# Designing a minibinder for a DjlA-domain protein

The target is a co-chaperone DjlA N-terminal domain-containing protein from unclassified Flavobacteriales, possibly one domain of it. Its site is mostly helical, mixing aromatic and aliphatic side chains with charged ones.

Target sequence: MEKQTNLSPLHCIFFIFQSFAYTTDGVLAEEEKKMIGNAMFRWTGSDEKQTRTIIQETLTWGQENIKTIKEQVETMISMIEFLKTQESFDLKKREYFLMDIRNIARSDGKFLDAEKKWHDMMSKQLGVEIKISGETDNAIQESLEKVEKRKIGFRR

Starting binder, 69 residues: SPPPPSADDLFDLFDPETFAFFGFGGGPSEEQRRFVRLFTRFMRVVERLEREQGRPLSSEEMKAVLREL

Structure prediction before any mutation:
């Protein structure tokens, strides 16, 4: 709890992306790093310097403050809660966040049951499923499909 | 305005060991297997309680579940 007070929303987003990627097997390290880096570049508004700073600061913070597996999971929970309290992390950003989570999860061509469960839990915590009318639900499904299309149609 | 760097360019800017988290690089490890088992158990309990209560758990309730594992 105290360990999060000095981190920005961007640090929390990266921590969750990295922790989520950790739930996959090691075949994905390079591809997942590419997906996470690209996502963070979008989240910083295409600011390469800030992207590097956020990533470096978050990794350093985690090294100093996370000693156990339980602490890692507890920190993910606390960071979701912190993001929920941020006025700037509105419904549209929450949808983009979940889209990026899905994109990262599919980078290895597999979608583990644990990853799906975690995604669904985060969706509930962020109020995406609870606050969504039938009209908004179509928009969420479309966003998830766009992530799938980008994954399948990725160009180099 | 210049075009954004590719994802590949971003990875060229970072040391892979710095990008790795707590020795999670390389192949599967005992720590990674413990994490997956803990994570799976945790999510199973959370889902069951949410069904029983008919509402999502709070952050404090989820932490309480985690503490008992």
């Amino acid at each position: 709890m105290e360990k999060q007070t000095n981190l920005s929303p961007l640090h929390c987003i990266f921590f969750i992306f990295q922790s989520f990627a950790y739930t996959t097997d090691g075949v994905l390290a390079e591809e997942e790093k590419k997906m996470i880096g690209n996502a963070m570049f979008r989240w910083t508004g295409s600011d390469e310097k800030q992207t590097r700073t956020i990533i470096q600061e978050t990794l350093t913070w985690g090294q100093e403050n996370i000693k156990t597996i339980k602490e890692q999971v507890e920190t993910m929970i606390s960071m979701i809660e912190f993001l929920k309290t941020q006025e700037s992390f509105d419904l549209k950003k929450r949808e983009y966040f979940l889209m990026d989570i899905r994109n990262i999860a599919r980078s290895d061509g597999k979608f583990l049951d644990a990853e799906k469960k975690w995604h669904d839990m985060m969706s509930k915590q962020l109020g995406v499923e609870i606050k969504i009318s039938g009209e908004t639900d179509n928009a969420i499904q479309e966003s998830l499909e766009k992530v799938e299309k980008r994954k399948i149609g990725f160009r180099r | 305005s210049p075009p954004p760097p590719s994802a590949d360019d971003l990875f060229d800017l970072f040391d892979p060991e710095t990008f790795a988290f707590f020795g999670f690089g390389g192949g599967p490890s005992e720590e990674q297997r413990r994490f997956v088992r803990l994570f799976t158990r945790f999510m199973r309990v959370v889902e069951r309680l949410e069904r029983e209560q008919g509402r999502p758990l709070s952050s404090e309730e989820m932490k309480a579940v985690l503490r008992e594992l």

All structures and binding outcomes here come from computation, and none from experiment. Each candidate mutates the working design, the best binder so far, and is compared with it. Residues belong to the binder unless marked as the target's.

## Helices 2 and 4 and the loops

What happens with Phe19→Asp and Met62→Thr?

Prediction: The candidate scores far below the start and has no reliable pose. Phe19 originally meets target Phe14 and Lys33, and Met62 meets target Ile77 and Met121. Shorter, polar replacements probably cover these largely nonpolar surfaces poorly.

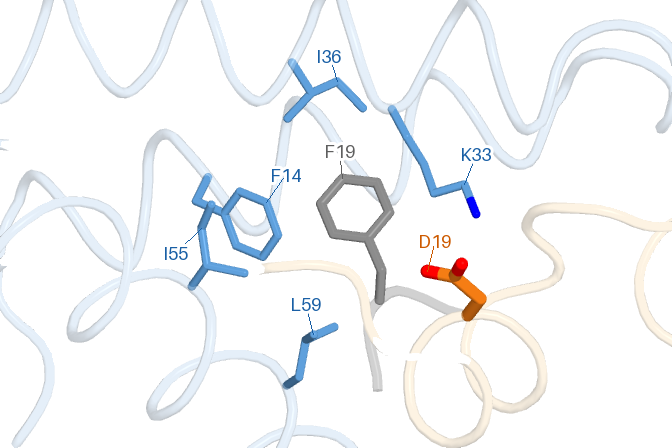
Phe19→Asp laid onto the earlier pose near target Phe14 and Lys33, with the old side chain gray, the new orange and target residues blue. Only one of the repeated predictions is pictured each time, with dashes for its possible hydrogen bonds; the text counts only contacts that most of the models share.

How do Leu13→Phe, Leu66→His and Leu69→Phe fare?

Prediction: This is expected to be a much weaker binder, and its placement is uncertain. Leu13 starts against target Arg52, and Leu66 against target Lys70, Val73 and Glu74. Polar histidine may suit the latter patch badly, though either phenylalanine could contribute.

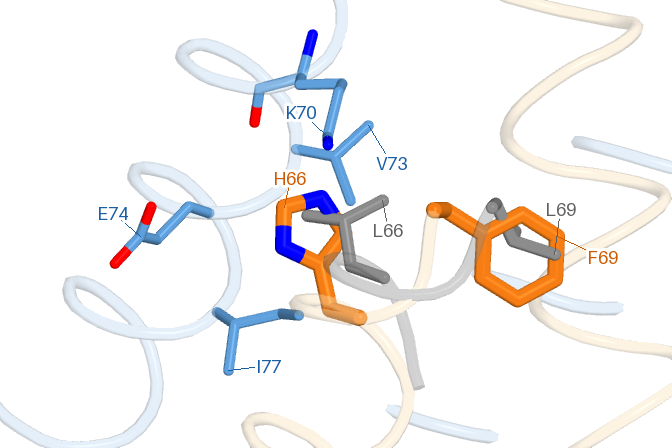
Leu66→His and Leu69→Phe with target Lys70, Val73 and Glu74.

What about Leu13→Glu with Phe24→Tyr?

Prediction: The pair is neutral and is not kept. Glu13 replaces packing against target Arg52 with a salt bridge. Tyr24 leaves target Gln72 for target Gln18, Tyr22 and Leu28, hydrogen-bonding to that Gln18's backbone. New polar contacts need not bring a net gain.

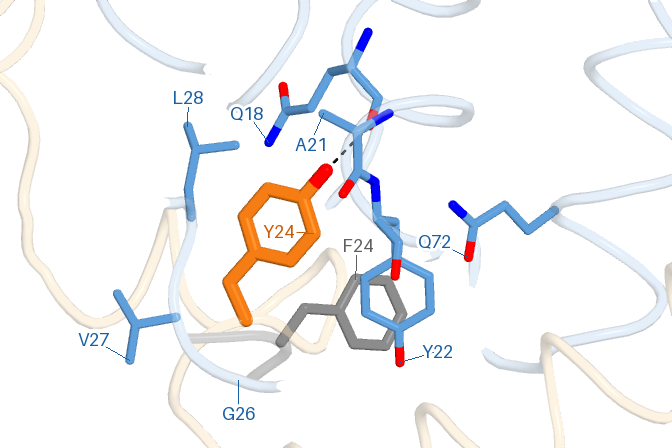
Phe24→Tyr with target Gln18, Tyr22, Leu28 and Gln72.

What follows from Ala7→Ser, Phe24→Met and Lys63→His?

Prediction: They are expected to reduce affinity. Ser7 meets target Lys34, Met24 adds target Ile69, and His63 retains the hydrogen bond to target Ser78. Pro4 loses target Phe41, but the contacts offer no clear cause.

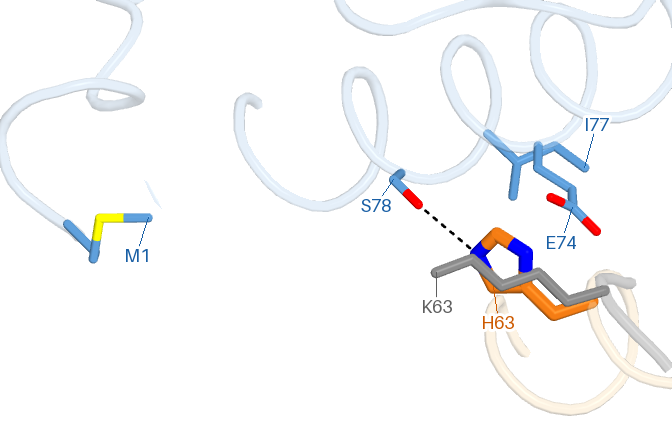
Lys63→His with target Glu74, Ile77 and Ser78.

How does Phe19→Trp with Phe24→Ser compare?

Prediction: It is a poorer predicted binder. Trp19 keeps its predecessor's partners and adds target Ile36, while Ser24 loses target Gln72. Removing the ring at 24 may cost more than tryptophan supplies.

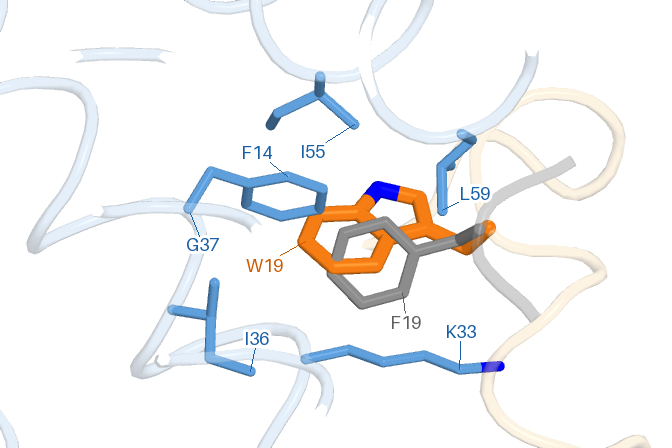
Phe19→Trp with target Phe14, Lys33 and Ile36.

What do Ser6→Asp, Thr18→Ile and Leu66→Val do?

Prediction: They are expected to enhance affinity, and all enter the working design. Ile18 keeps target Leu59 and adds target Gln63, plausibly helped by replacing a hydroxyl with hydrocarbon. Val66 retains leucine's partners, and position 6 still makes no lasting contact. The pose also shifts, so credit cannot be assigned.

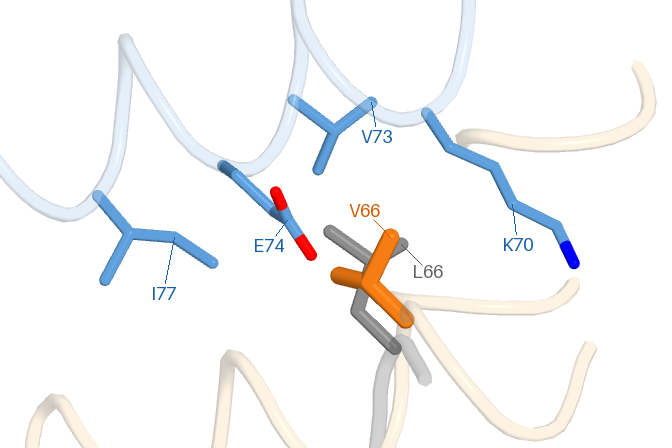
Leu66→Val with target Lys70, Val73 and Glu74.

## The chain ends and the aromatic contacts

Do Asp9→Glu and Leu69→Ile matter?

Prediction: The candidate scores below the working design. Backbone hydrogen bonds linking position 9 to target Arg52 and position 69 to target Lys70 disappear. Even conservative mutations may disturb local geometry.

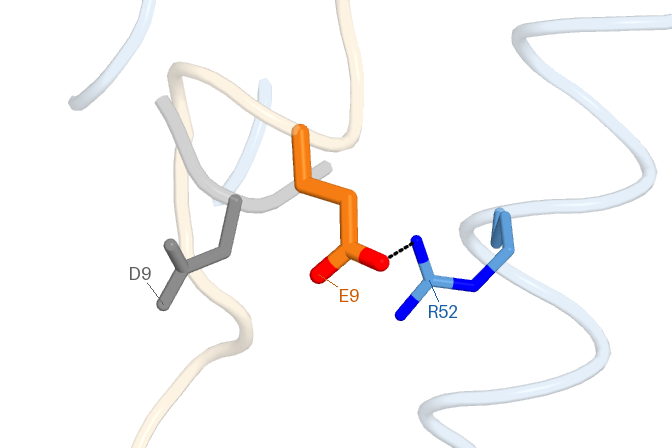
Asp9→Glu with target Arg52.

What comes of Ile18→Lys, Phe22→Tyr and Val66→His?

Prediction: They are strongly deleterious, leaving no dependable pose. Beforehand, Ile18 lies against target Leu59, Phe22 against target Ile66, and Val66 against target Val73. Each mutation adds polarity at a hydrophobic contact. His66 recurs in a large loss, although it is never tested alone.

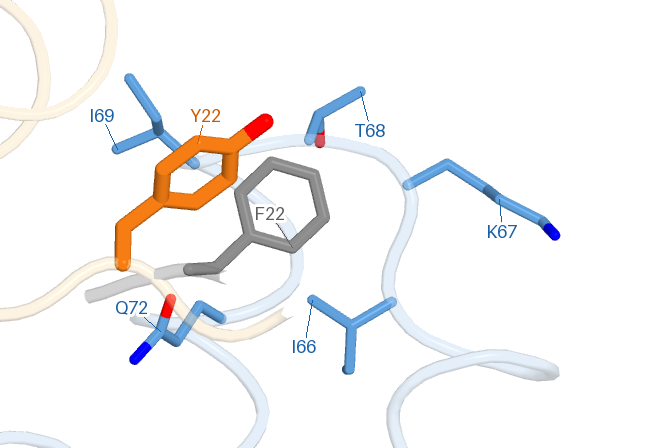
Phe22→Tyr with target Ile66, Ile69 and Gln72.

And Pro5→Met with Phe42→Tyr?

Prediction: This is a far poorer predicted binder, with no trustworthy placement. Pro5 ordinarily rests on target Phe41 and Glu48, and Phe42 on target Val73, Ile77 and Trp118. Burying a hydroxyl in that nonpolar pocket could be costly, as could losing proline's rigidity.

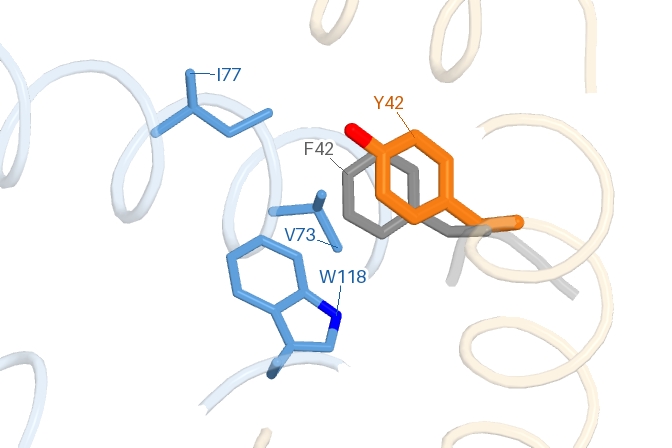
Phe42→Tyr with target Val73, Ile77 and Trp118.

Where do Phe11→Met and Arg67→Leu lead?

Prediction: A weaker binder is expected. Met11 gives up the ring's contacts with target Phe14, Lys33 and Ile55. Leu67 loses a salt bridge to target Glu74 and a backbone hydrogen bond with target Lys70. Either loss could be responsible.

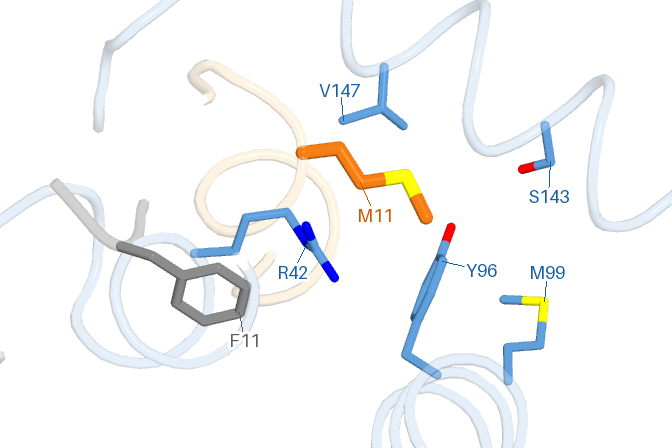
Phe11→Met, the old binder laid onto the new pose, with target Arg42, Tyr96 and Met99.

What is the effect of Phe14→Leu and Gln32→Trp?

Prediction: The candidate scores about level with the working design and is set aside. Leu14 keeps target Ile55 but loses target Gln56 and Leu59, while Trp32 loses target Tyr22. A new salt bridge between Asp8 and target Lys34 may compensate.

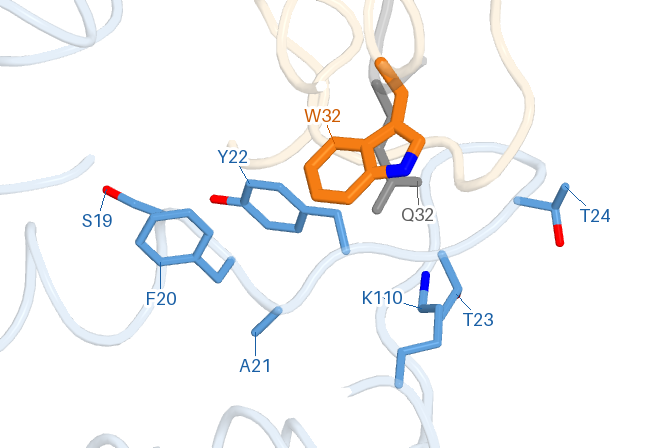
Gln32→Trp with target Tyr22, Thr23 and Thr24.

How do Phe21→Asp and Phe42→Met perform?

Prediction: They are expected to reduce affinity sharply. Position 21 only grazes the target either way. Met42 keeps target Trp118 but loses target Val73 and Ile77, and the pose moves. Together with the Tyr42 candidate, this suggests that the pocket prefers phenylalanine, though neither isolates it.

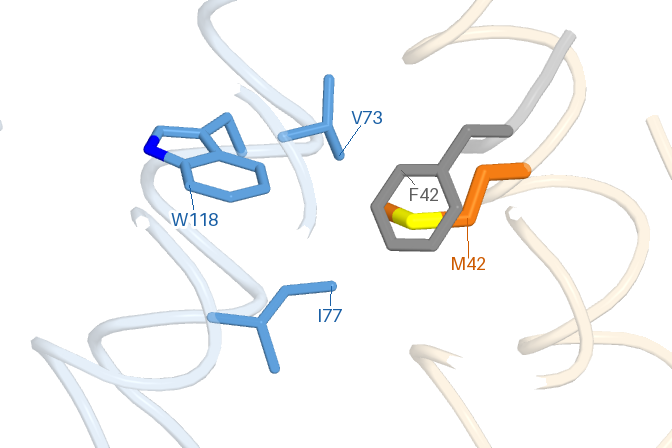
Phe42→Met with target Val73, Ile77 and Trp118.

What if Phe11→Tyr accompanies Leu13→Pro?

Prediction: The combination is deleterious. The binder shifts, neither new residue holds a contact, and neighboring Phe14 loses target Gln56 and Leu59. Like methionine, tyrosine does not reproduce Phe11's packing, and proline may also distort the loop.

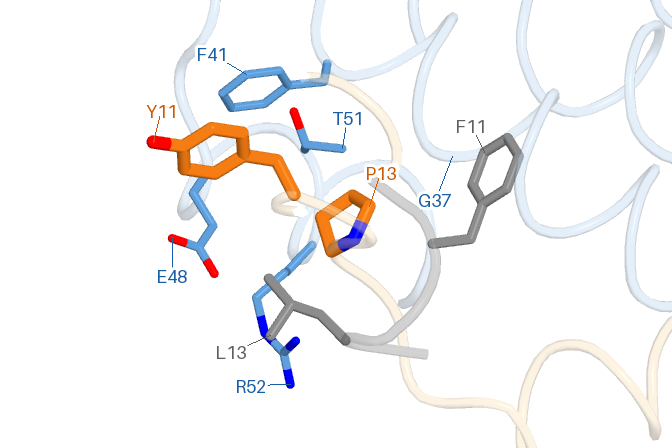
Phe11→Tyr and Leu13→Pro, the old binder laid onto the new pose, with target Phe41 and Arg52.

What do Ser1→Met and Pro5→Gly change?

Prediction: Expected affinity is about the same, and neither is kept. In a shifted pose, Met1 reaches target Lys93, while Gly5 loses proline's packing on target Phe41 and Glu48. Pro5 thus seems dispensable, pointing toward Tyr42 as the earlier problem.

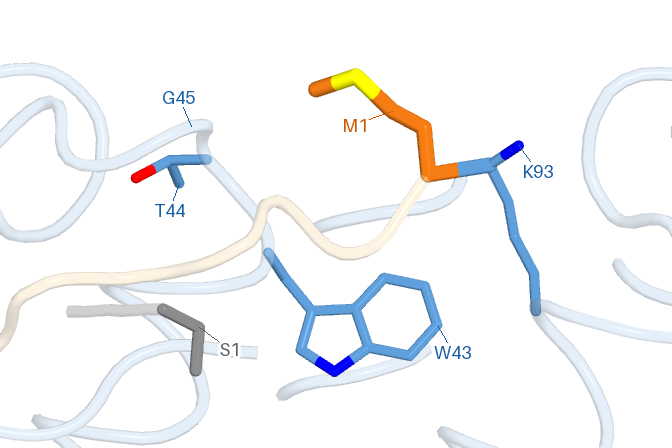
Ser1→Met, the old binder laid onto the new pose, with target Trp43 and Lys93.

## Helices 2 and 3 and their flanking loops

How does Phe14→Leu fare alongside Glu31→Phe?

Prediction: This is a better predicted binder and becomes the working design. Leu14 keeps target Gln56 and Leu59 but loses target Ile55. Where Glu31 only brushes target Ile69, Phe31 lies against it and target Thr68. Since Leu14 also appears in a neutral pair, the new hydrophobic cover is the likelier contributor.

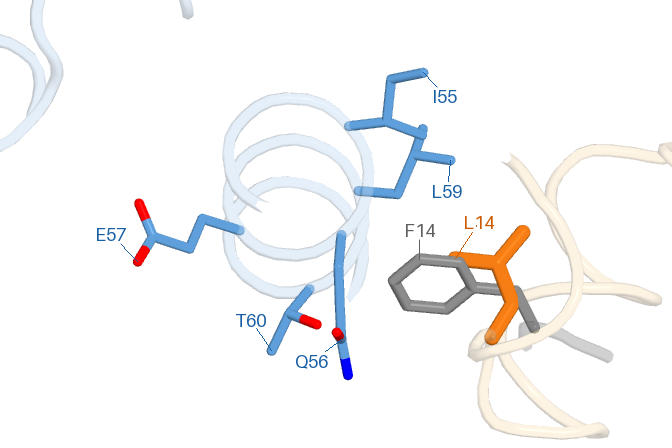
Phe14→Leu with target Ile55, Gln56 and Leu59.

What results from Ile18→Val and Gln32→Trp?

Prediction: The pair is beneficial and joins the working design. Val18 preserves contacts with target Leu59, Thr60 and Gln63. Trp32 keeps glutamine's partner, target Tyr22, and its broad ring adds target Gly26 and Gln72. Tryptophan finds no stable partner in its earlier candidate, so its fit may depend on Phe31 or Val18.

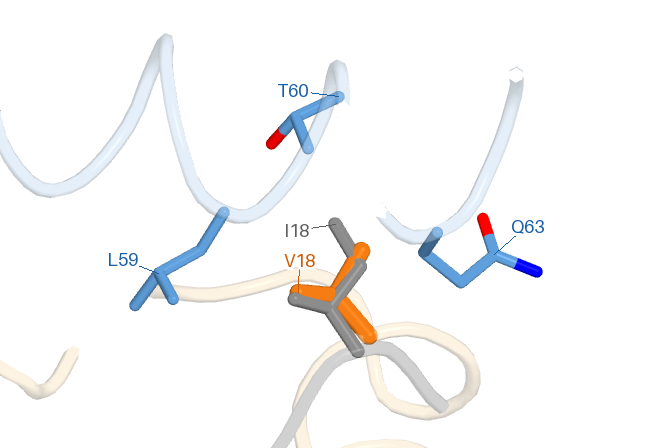
Ile18→Val with target Leu59, Thr60 and Gln63.

What about Arg34→Tyr and Glu47→Gln?

Prediction: The candidate is expected to be a weaker binder. Position 34 stays against target Ile69, while Gln47 turns the salt bridge with target Lys117 into a hydrogen bond. Losing that charge pairing may outweigh hydrogen bonds gained elsewhere.

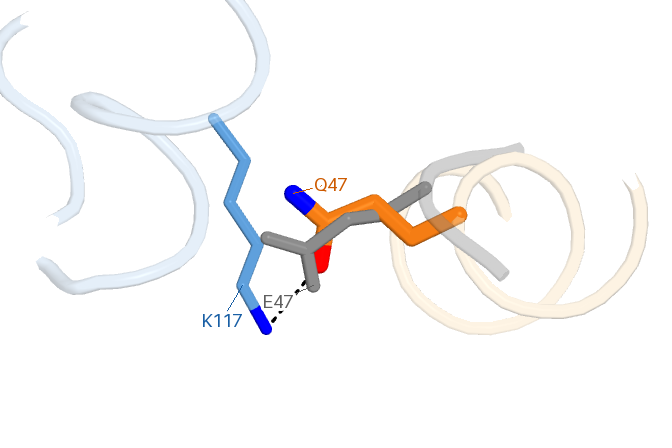
Glu47→Gln with target Lys117.

How do Phe22→Asn and Pro56→Asp compare?

Prediction: They score below the working design. Asn22 loses packing on target Tyr22 and Leu59 and a backbone hydrogen bond with that tyrosine. Asp56 forms a salt bridge with target Lys124, which proline scarcely reaches, but this apparently cannot repay the lost ring.

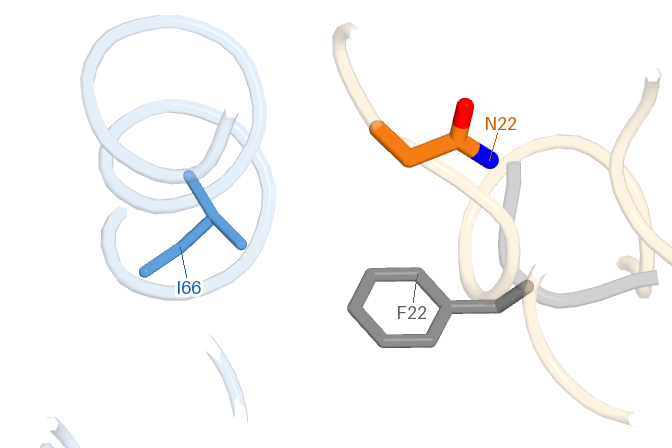
Phe22→Asn, the old binder laid onto the new pose, with target Ile66.

## The whole interface

The best design carries Ser6→Asp, Phe14→Leu, Thr18→Val, Glu31→Phe, Gln32→Trp and Leu66→Val. It is a far better predicted binder than the start, with a confidently modelled interface.

Final sequence: SPPPPDADDLFDLLDPEVFAFFGFGGGPSEFWRRFVRLFTRFMRVVERLEREQGRPLSSEEMKAVVREL

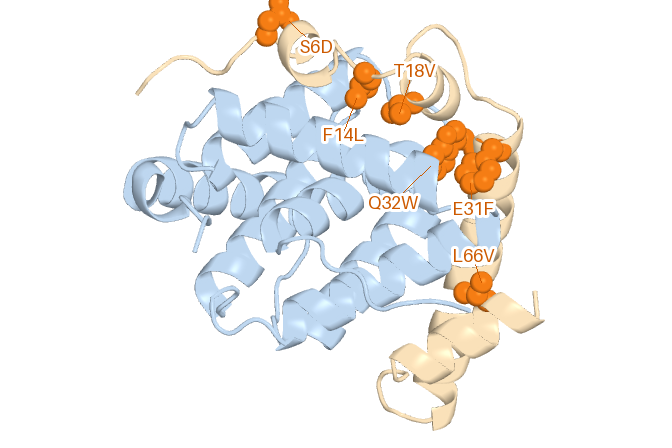
The final complex, with the target pale blue, the binder pale orange and side chains that differ from the start as orange spheres.

The predictions favor an aromatic face on helix 3: Phe31 against target Ile69, Trp32 and Phe35 against target Tyr22, Phe39 against target Trp118, and Phe42 against target Val73 and Ile77. They also favor Phe11, Phe22 and an aliphatic residue at 18 around target Leu59, a ring at 24, and nonpolar Met62 and Val66 on helix 4. An acidic residue at 47 complements target Lys117.

Because mutations come in groups, individual preferences remain inferences. The predictions argue against replacing Phe11 or Phe42, even with tyrosine, against putting polar or charged side chains at 19, 22, 62 or 66, and against trading aromatic packing for a peripheral salt bridge.